Designing a minibinder for a NIPSNAP domain-containing protein

How does a small protein grip a surface where charged and oily groups lie side by side? This site, on a NIPSNAP domain-containing protein from Chloroflexota, mixes arginines and glutamates with isoleucine, valine and tyrosine. Covering oily groups is generally favorable, but a charge stripped of its water needs a new partner.

The target sequence: MNKIAHLRVYSIKKGMETDWIKLFNKKLIPEMKKAGIIVETAWMDKENSKFIWIRSYGSTEKDIEEKEKLFYESKWWKENVNYVRGHLGENREITVIYST

The starting binder, 84 residues long: MSKKERLAKKYKKVYKQLKKFFLEMKAQGKFISASTMDAQLPPHLNEVANAFIEEASKGDLNKMTEEEFDKLMEKVYKKLLAQQ

This is the structural model for those sequences.
């Protein structure tokens, strides 16, 4: 089954890498799963404070639209967005990718 | 500088950056999602960017005209003013 996903590369604020990993694993992964967004893999380049990860949405671009709507409209996201973003550096790179 | 003036300044910066990206993606025929638009901005400290992603996620940026995008941004600004 073909999947559509995002490859995401985030800069993490220096010194917040461990805190970010905890937030990501304990809160972000479960909350994204409630919206139907699955974290396929996640990796930290600690030396460069870069977080490389893939989240999948389903089979079509419509799945991205629908599931981003669910996540970004969620109560948890609205209440916690500033806290989450407070861990991030200046750059985020997002690429739409497809399973082979 | 007043609170309203600071908001207007932030809004103008965010609007300019988001519109540039929106038009570039449309011209290239590339898929746009709310999170790819938001990623064009520094991710912290900007209530305009937060309001944008909330409003943008309610619609389909890929089907949106330039005029509809401008109306979306107007809605974002009105919402932020109401929160003052």
């Amino acid at each position: 089954m073909n999947k559509i996903a995002h490859l995401r590369v985030y800069s993490i604020k220096k010194g917040m890498e461990t805190d970010w990993i905890k937030l990501f694993n304990k809160k972000l992964i479960p909350e994204m799963k409630k919206a139907g967004i699955i974290v396929e893999t996640a990796w930290m380049d600690k030396e460069n404070s870069k977080f490389i990860w893939i989240r999948s949405y389903g089979s079509t671009e419509k799945d991205i639209e629908e599931k981003e709507k669910l996540f970004y409209e969620s109560k948890w996201w609205k209440e916690n967005v500033n806290y989450v973003r407070g861990h991030l550096g200046e750059n985020r790179e997002i690429t739409v990718i497809y399973s082979t | 500088m007043s609170k309203k003036e600071r908001l207007a300044k932030k809004y103008k910066k965010v609007y300019k950056q988001l519109k540039k990206f929106f038009l570039e993606m449309k011209a290239q025929g590339k898929f746009i999602s709310a999170s790819t638009m938001d990623a064009q901005l520094p991710p912290h400290l900007n209530e305009v960017a937060n309001a944008f992603i909330e409003e943008a996620s309610k619609g389909d940026l890929n089907k949106m005209t330039e005029e509809e995008f401008d109306k979306l941004m107007e809605k974002v600004y009105k919402k932020l003013l109401a929160q003052q």

Every structure here is a computed model and every outcome a prediction, with nothing measured. Each trial makes a replacement in the binder and is compared with the parent sequence, the best design up to that point.

Binder A39, in helix 2, rests against target I94. Is A39I expected to increase affinity?

Prediction: No; a decrease is expected. No reliable bound arrangement emerges, perhaps because branched isoleucine needs more room than this spot offers.

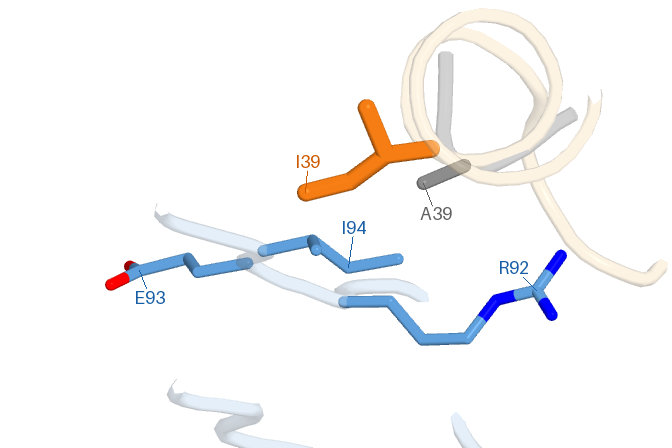
A39I near target R92, E93 and I94, with the old side chain gray, the new one orange and target residues blue. The close-ups each come from a single predicted structure, whose polar contacts are dashed; the text follows the consensus of the predictions, so the two can differ.

Binder S33, in the loop before helix 2, hydrogen-bonds to target E68. Is S33R better, worse or the same for predicted binding?

Prediction: Worse. The binder cannot be placed with confidence. Arginine could in principle pair with glutamate, but may be too long here.

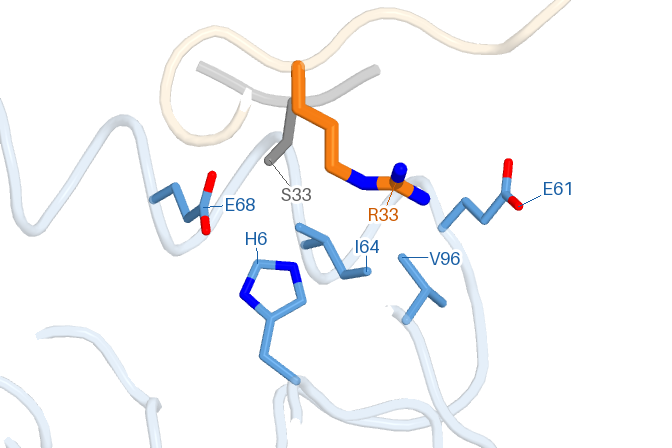
S33R with target H6, E61, I64, E68 and V96.

Binder D38, in helix 2, forms salt bridges with target R85 and R92, and its backbone hydrogen-bonds to R92. Where does D38M belong: stronger predicted binding, weaker, or no change?

Prediction: Weaker. The modeled complex becomes uncertain, plausibly because neutral methionine leaves both arginines without their countercharge.

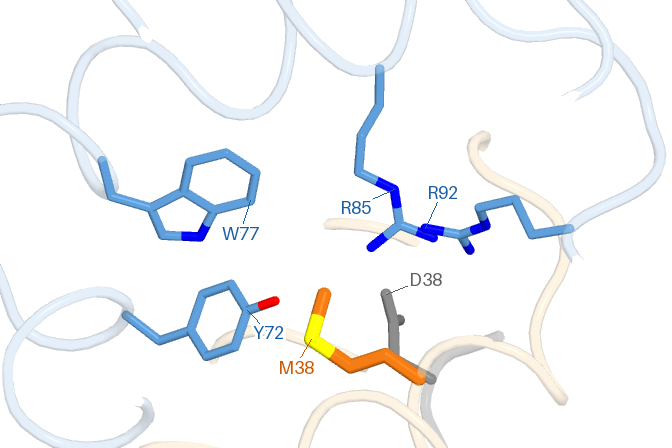
D38M with target Y72, W77, R85 and R92.

Binder T36, also in helix 2, lies against target I94. Is predicted binding enhanced by T36Q?

Prediction: Yes, enhanced, and T36Q joins the parent sequence. Glutamine keeps the I94 contact, while binder A39 gains one with target R92. Other contacts lapse, including the bond from binder S33 to target E68, so the contacts offer no clear explanation.

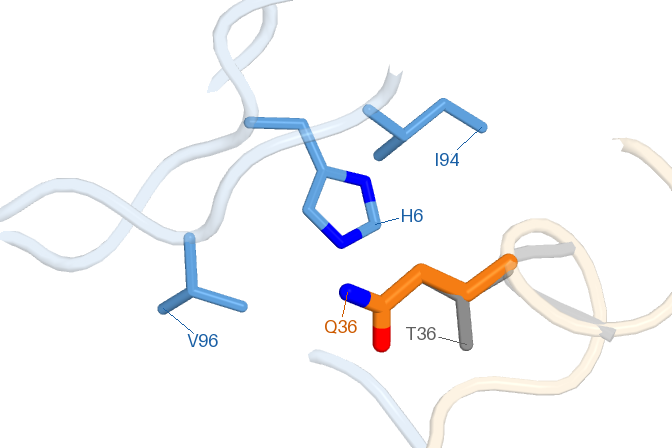
T36Q with target H6, I94 and V96.

Binder N50, in helix 3, touches target V81 and hydrogen-bonds to N82 and R85. Should we expect N50W to raise affinity?

Prediction: No; essentially no change is expected, and N50 stays. Tryptophan lies against target W77, V81 and R85, and that packing may roughly repay the lost hydrogen bonds.

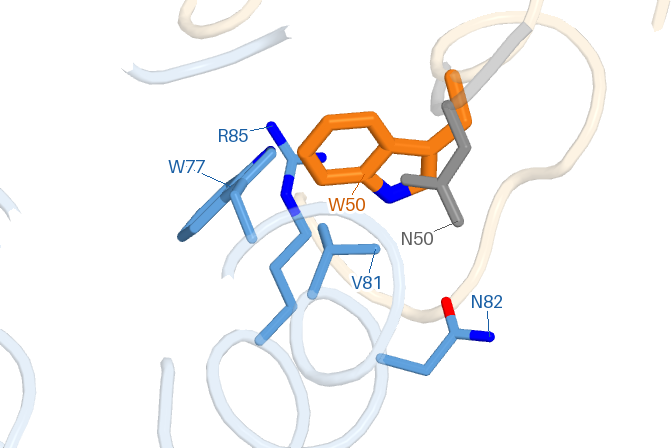
N50W with target W77, V81, N82 and R85.

Binder A39 now sits against both target R92 and I94. Does A39D come out better, worse or the same as the parent sequence?

Prediction: Far worse, with no dependable model of the complex. Despite the nearby arginine, aspartate probably brings both bulk and charge too close to oily I94. Like isoleucine, it suggests a tight space.

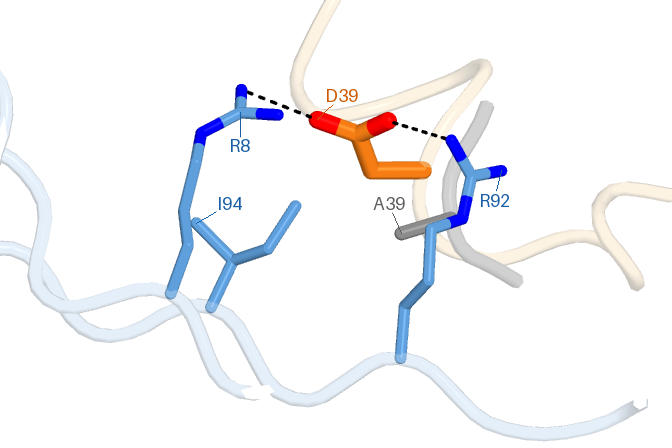
A39D with target R8, R92 and I94.

In this parent sequence, binder S33 only grazes target H6, I64 and E68. Would you sort S33N under stronger predicted binding, weaker, or no change?

Prediction: Weaker. Asparagine hydrogen-bonds to target H6 and E68, but the backbones of binder A34 and S35 lose their bonds to E68. The larger side chain seems to unseat the start of helix 2.

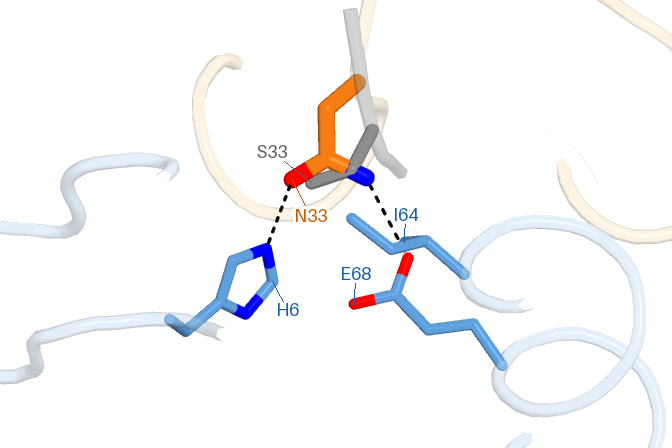
S33N with target H6, I64 and E68.

Return to binder D38, paired with target R85 and R92. Does D38Q enhance predicted binding?

Prediction: No, it is greatly diminished, and the binder finds no convincing placement. Glutamine can hydrogen-bond but, like methionine, is neutral and longer than aspartate. A compact negative charge appears to matter.

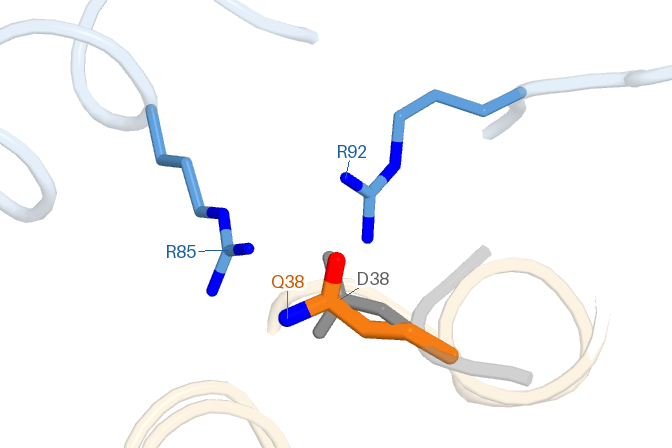
D38Q with target R85 and R92.

Binder S35, in helix 2, hydrogen-bonds to target R8 and E68, holds E68 through its backbone too, and touches Y72. Is S35N expected to increase affinity?

Prediction: No; a large decrease is expected. No trustworthy complex results. Serine's small hydroxyl probably fits a polar network that cannot accommodate an amide.

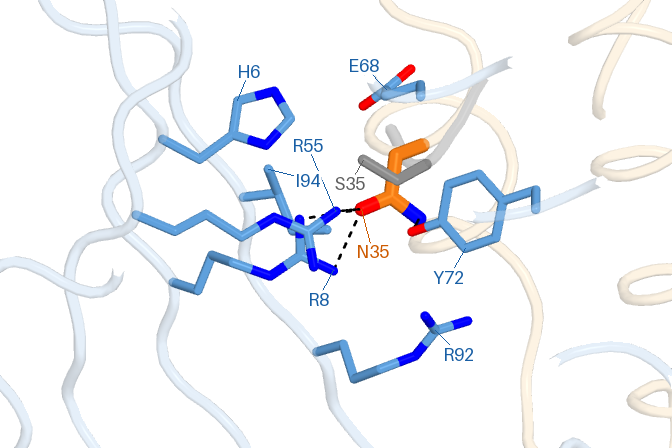
S35N amid target residues including R8, E68 and Y72.

Binder A8, in helix 1, has no lasting contact with the target. Is A8E better, worse or the same?

Prediction: About the same, so alanine stays. Glutamate makes no steady contact either, presumably lying too far from the interface.

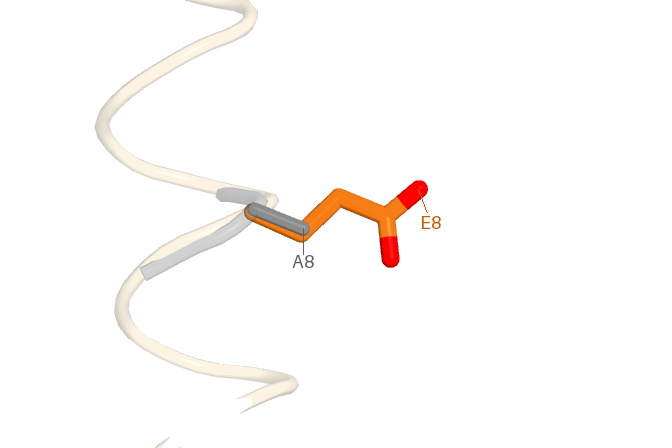
A8E, with no target residue close enough to draw.

Binder E24, further along helix 1, likewise lacks a steady target partner. Which bin takes E24S: stronger predicted binding, weaker, or no change?

Prediction: No appreciable change, and glutamate stays. Serine finds no partner either. As with A8E, binder N62 loses its hydrogen bond to target E65, which suggests that bond contributes little.

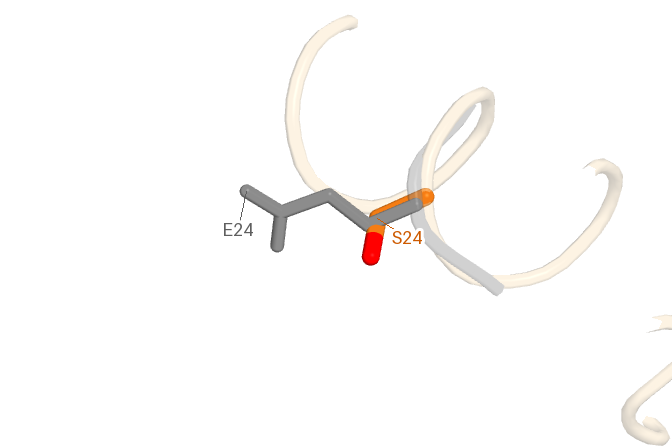
E24S, with no target residue near enough to show.

Binder D60, in a loop, sits near the like charge of target E65. Is predicted binding enhanced by D60N?

Prediction: No, essentially unaltered, and D60 remains. Neutral asparagine merely brushes E65. Water may already screen the repulsion, leaving little to gain.

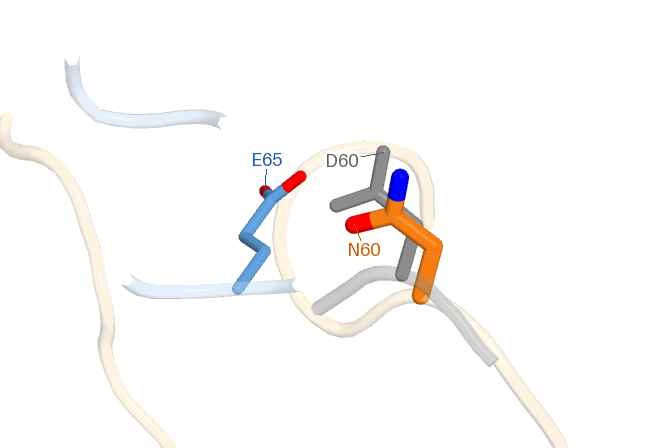
D60N with target E65.

Binder N46, in helix 3, makes only glancing contact with target N82 and R85. Do we expect N46G to increase affinity?

Prediction: Yes, an increase is expected, and the parent sequence becomes T36Q+N46G. The glycine backbone hydrogen-bonds to target N82, and the backbones of binder L41, P42 and P43 engage target R85, while binder N50 gives up its bonds to both. Removing the side chain may let the main chain approach more closely.

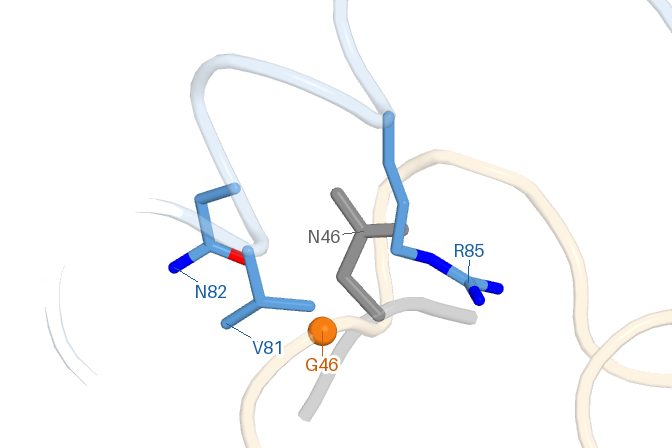
N46G with target V81, N82 and R85.

In the new parent sequence, binder S33 again hydrogen-bonds to target E68. Is S33T better, worse or the same?

Prediction: About the same, so serine is kept. Threonine hydrogen-bonds to target H6 and nestles against H6 and I64. Unlike arginine or asparagine, another small hydroxyl side chain seems to fit.

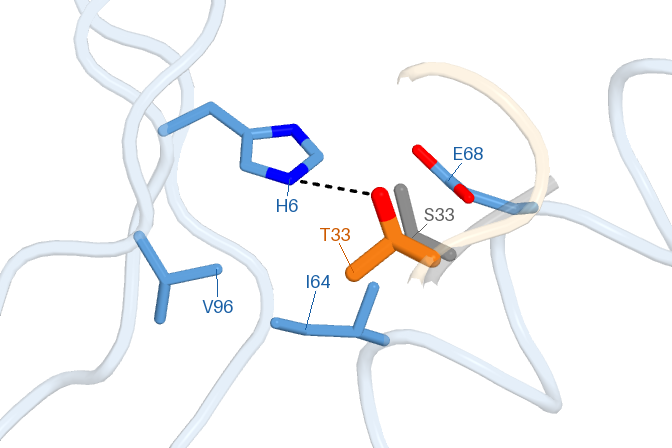
S33T with target H6, I64, E68 and V96.

Binder G46 bonds through its backbone to target N82. Sort G46A: stronger predicted binding, weaker, or no change?

Prediction: Weaker. Alanine hardly reaches target R85, the backbone bond to N82 goes, and binder L41, P42 and P43 release R85. Even a methyl group may obstruct the arrangement glycine allows.

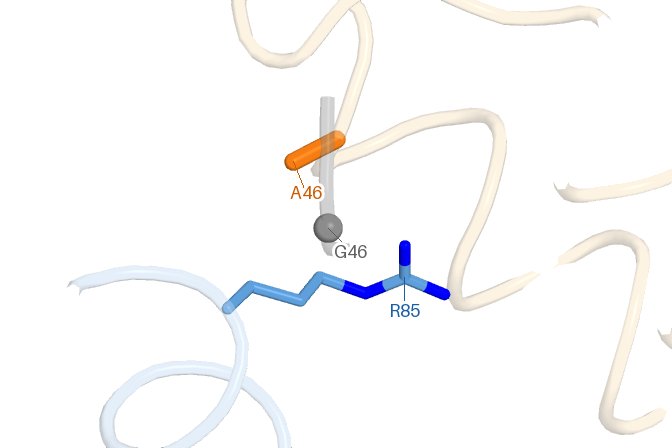
G46A with target R85, the old binder laid onto the new pose.

Stay with binder G46 and its bond to target N82. Does G46Y enhance predicted binding?

Prediction: No, diminished. Tyrosine leans on target R85, but the same backbone bonds disappear. With asparagine, alanine and tyrosine all behind glycine, the advantage probably lies in having no side chain.

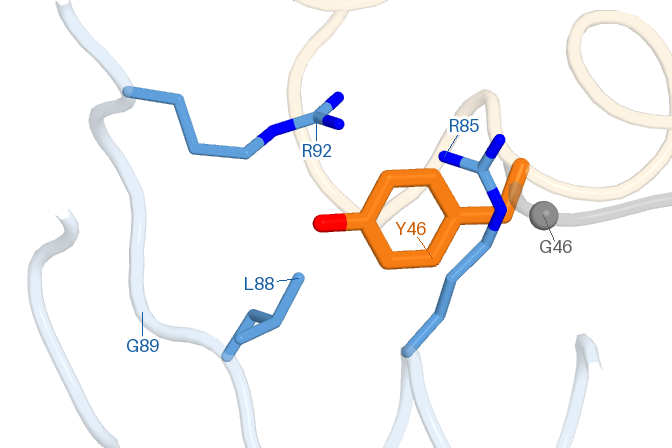
G46Y with target R85, L88, G89 and R92, the old binder laid onto the new pose.

Binder A34, at the start of helix 2, hydrogen-bonds through its backbone to target E68. Is A34L expected to increase affinity?

Prediction: Yes, a large increase is expected, and A34L is carried forward. Leucine keeps that bond and settles against target K69 and Y72, probably covering the lysine's hydrocarbon stem and the aromatic ring. Binder A39 regains target I94, and binder P43 meets target L88 and G89. The loop's backbone bonds to target R85 vanish, so they appear dispensable here.

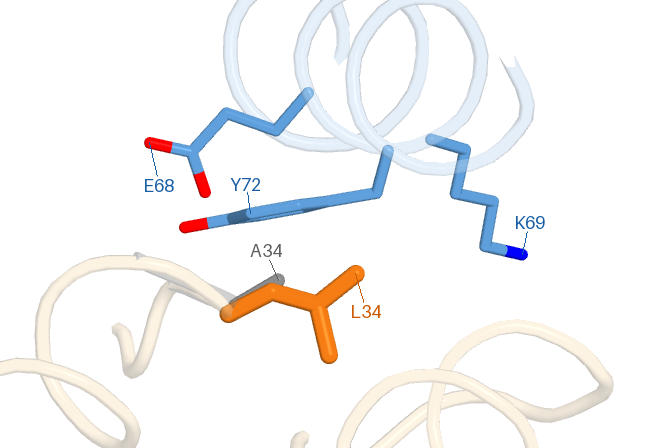
A34L with target E68, K69 and Y72.

The best design overall is A34L+T36Q+N46G. It is predicted to bind far better than the start, with a confidently modeled interface.

Its sequence: MSKKERLAKKYKKVYKQLKKFFLEMKAQGKFISLSQMDAQLPPHLGEVANAFIEEASKGDLNKMTEEEFDKLMEKVYKKLLAQQ

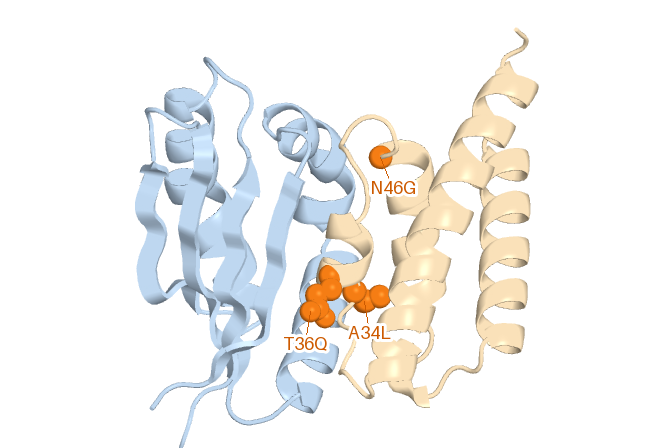
The whole final complex, with the target pale blue, the binder pale orange and side chains that differ from the start as orange spheres.

So what does this target want from a binder? The predictions favor an interface centered on helix 2: leucine at 34 against target K69 and Y72, serine at 35 bonded to target R8 and E68, glutamine at 36 and a small alanine at 39 over target I94, and aspartate at 38 paired with target R85 and R92. Around that core, they favor serine or threonine at 33 and glycine at 46, while 50 accepts either asparagine's hydrogen bonds or tryptophan's packing. Binder F31, P43 and I53 add nonpolar contacts, though no trial tests them.

The predictions argue against neutral replacements at 38, larger side chains at 35, 39 or 46, and arginine or asparagine at 33. Changing the charge at 8, 24 or 60 is expected to do little.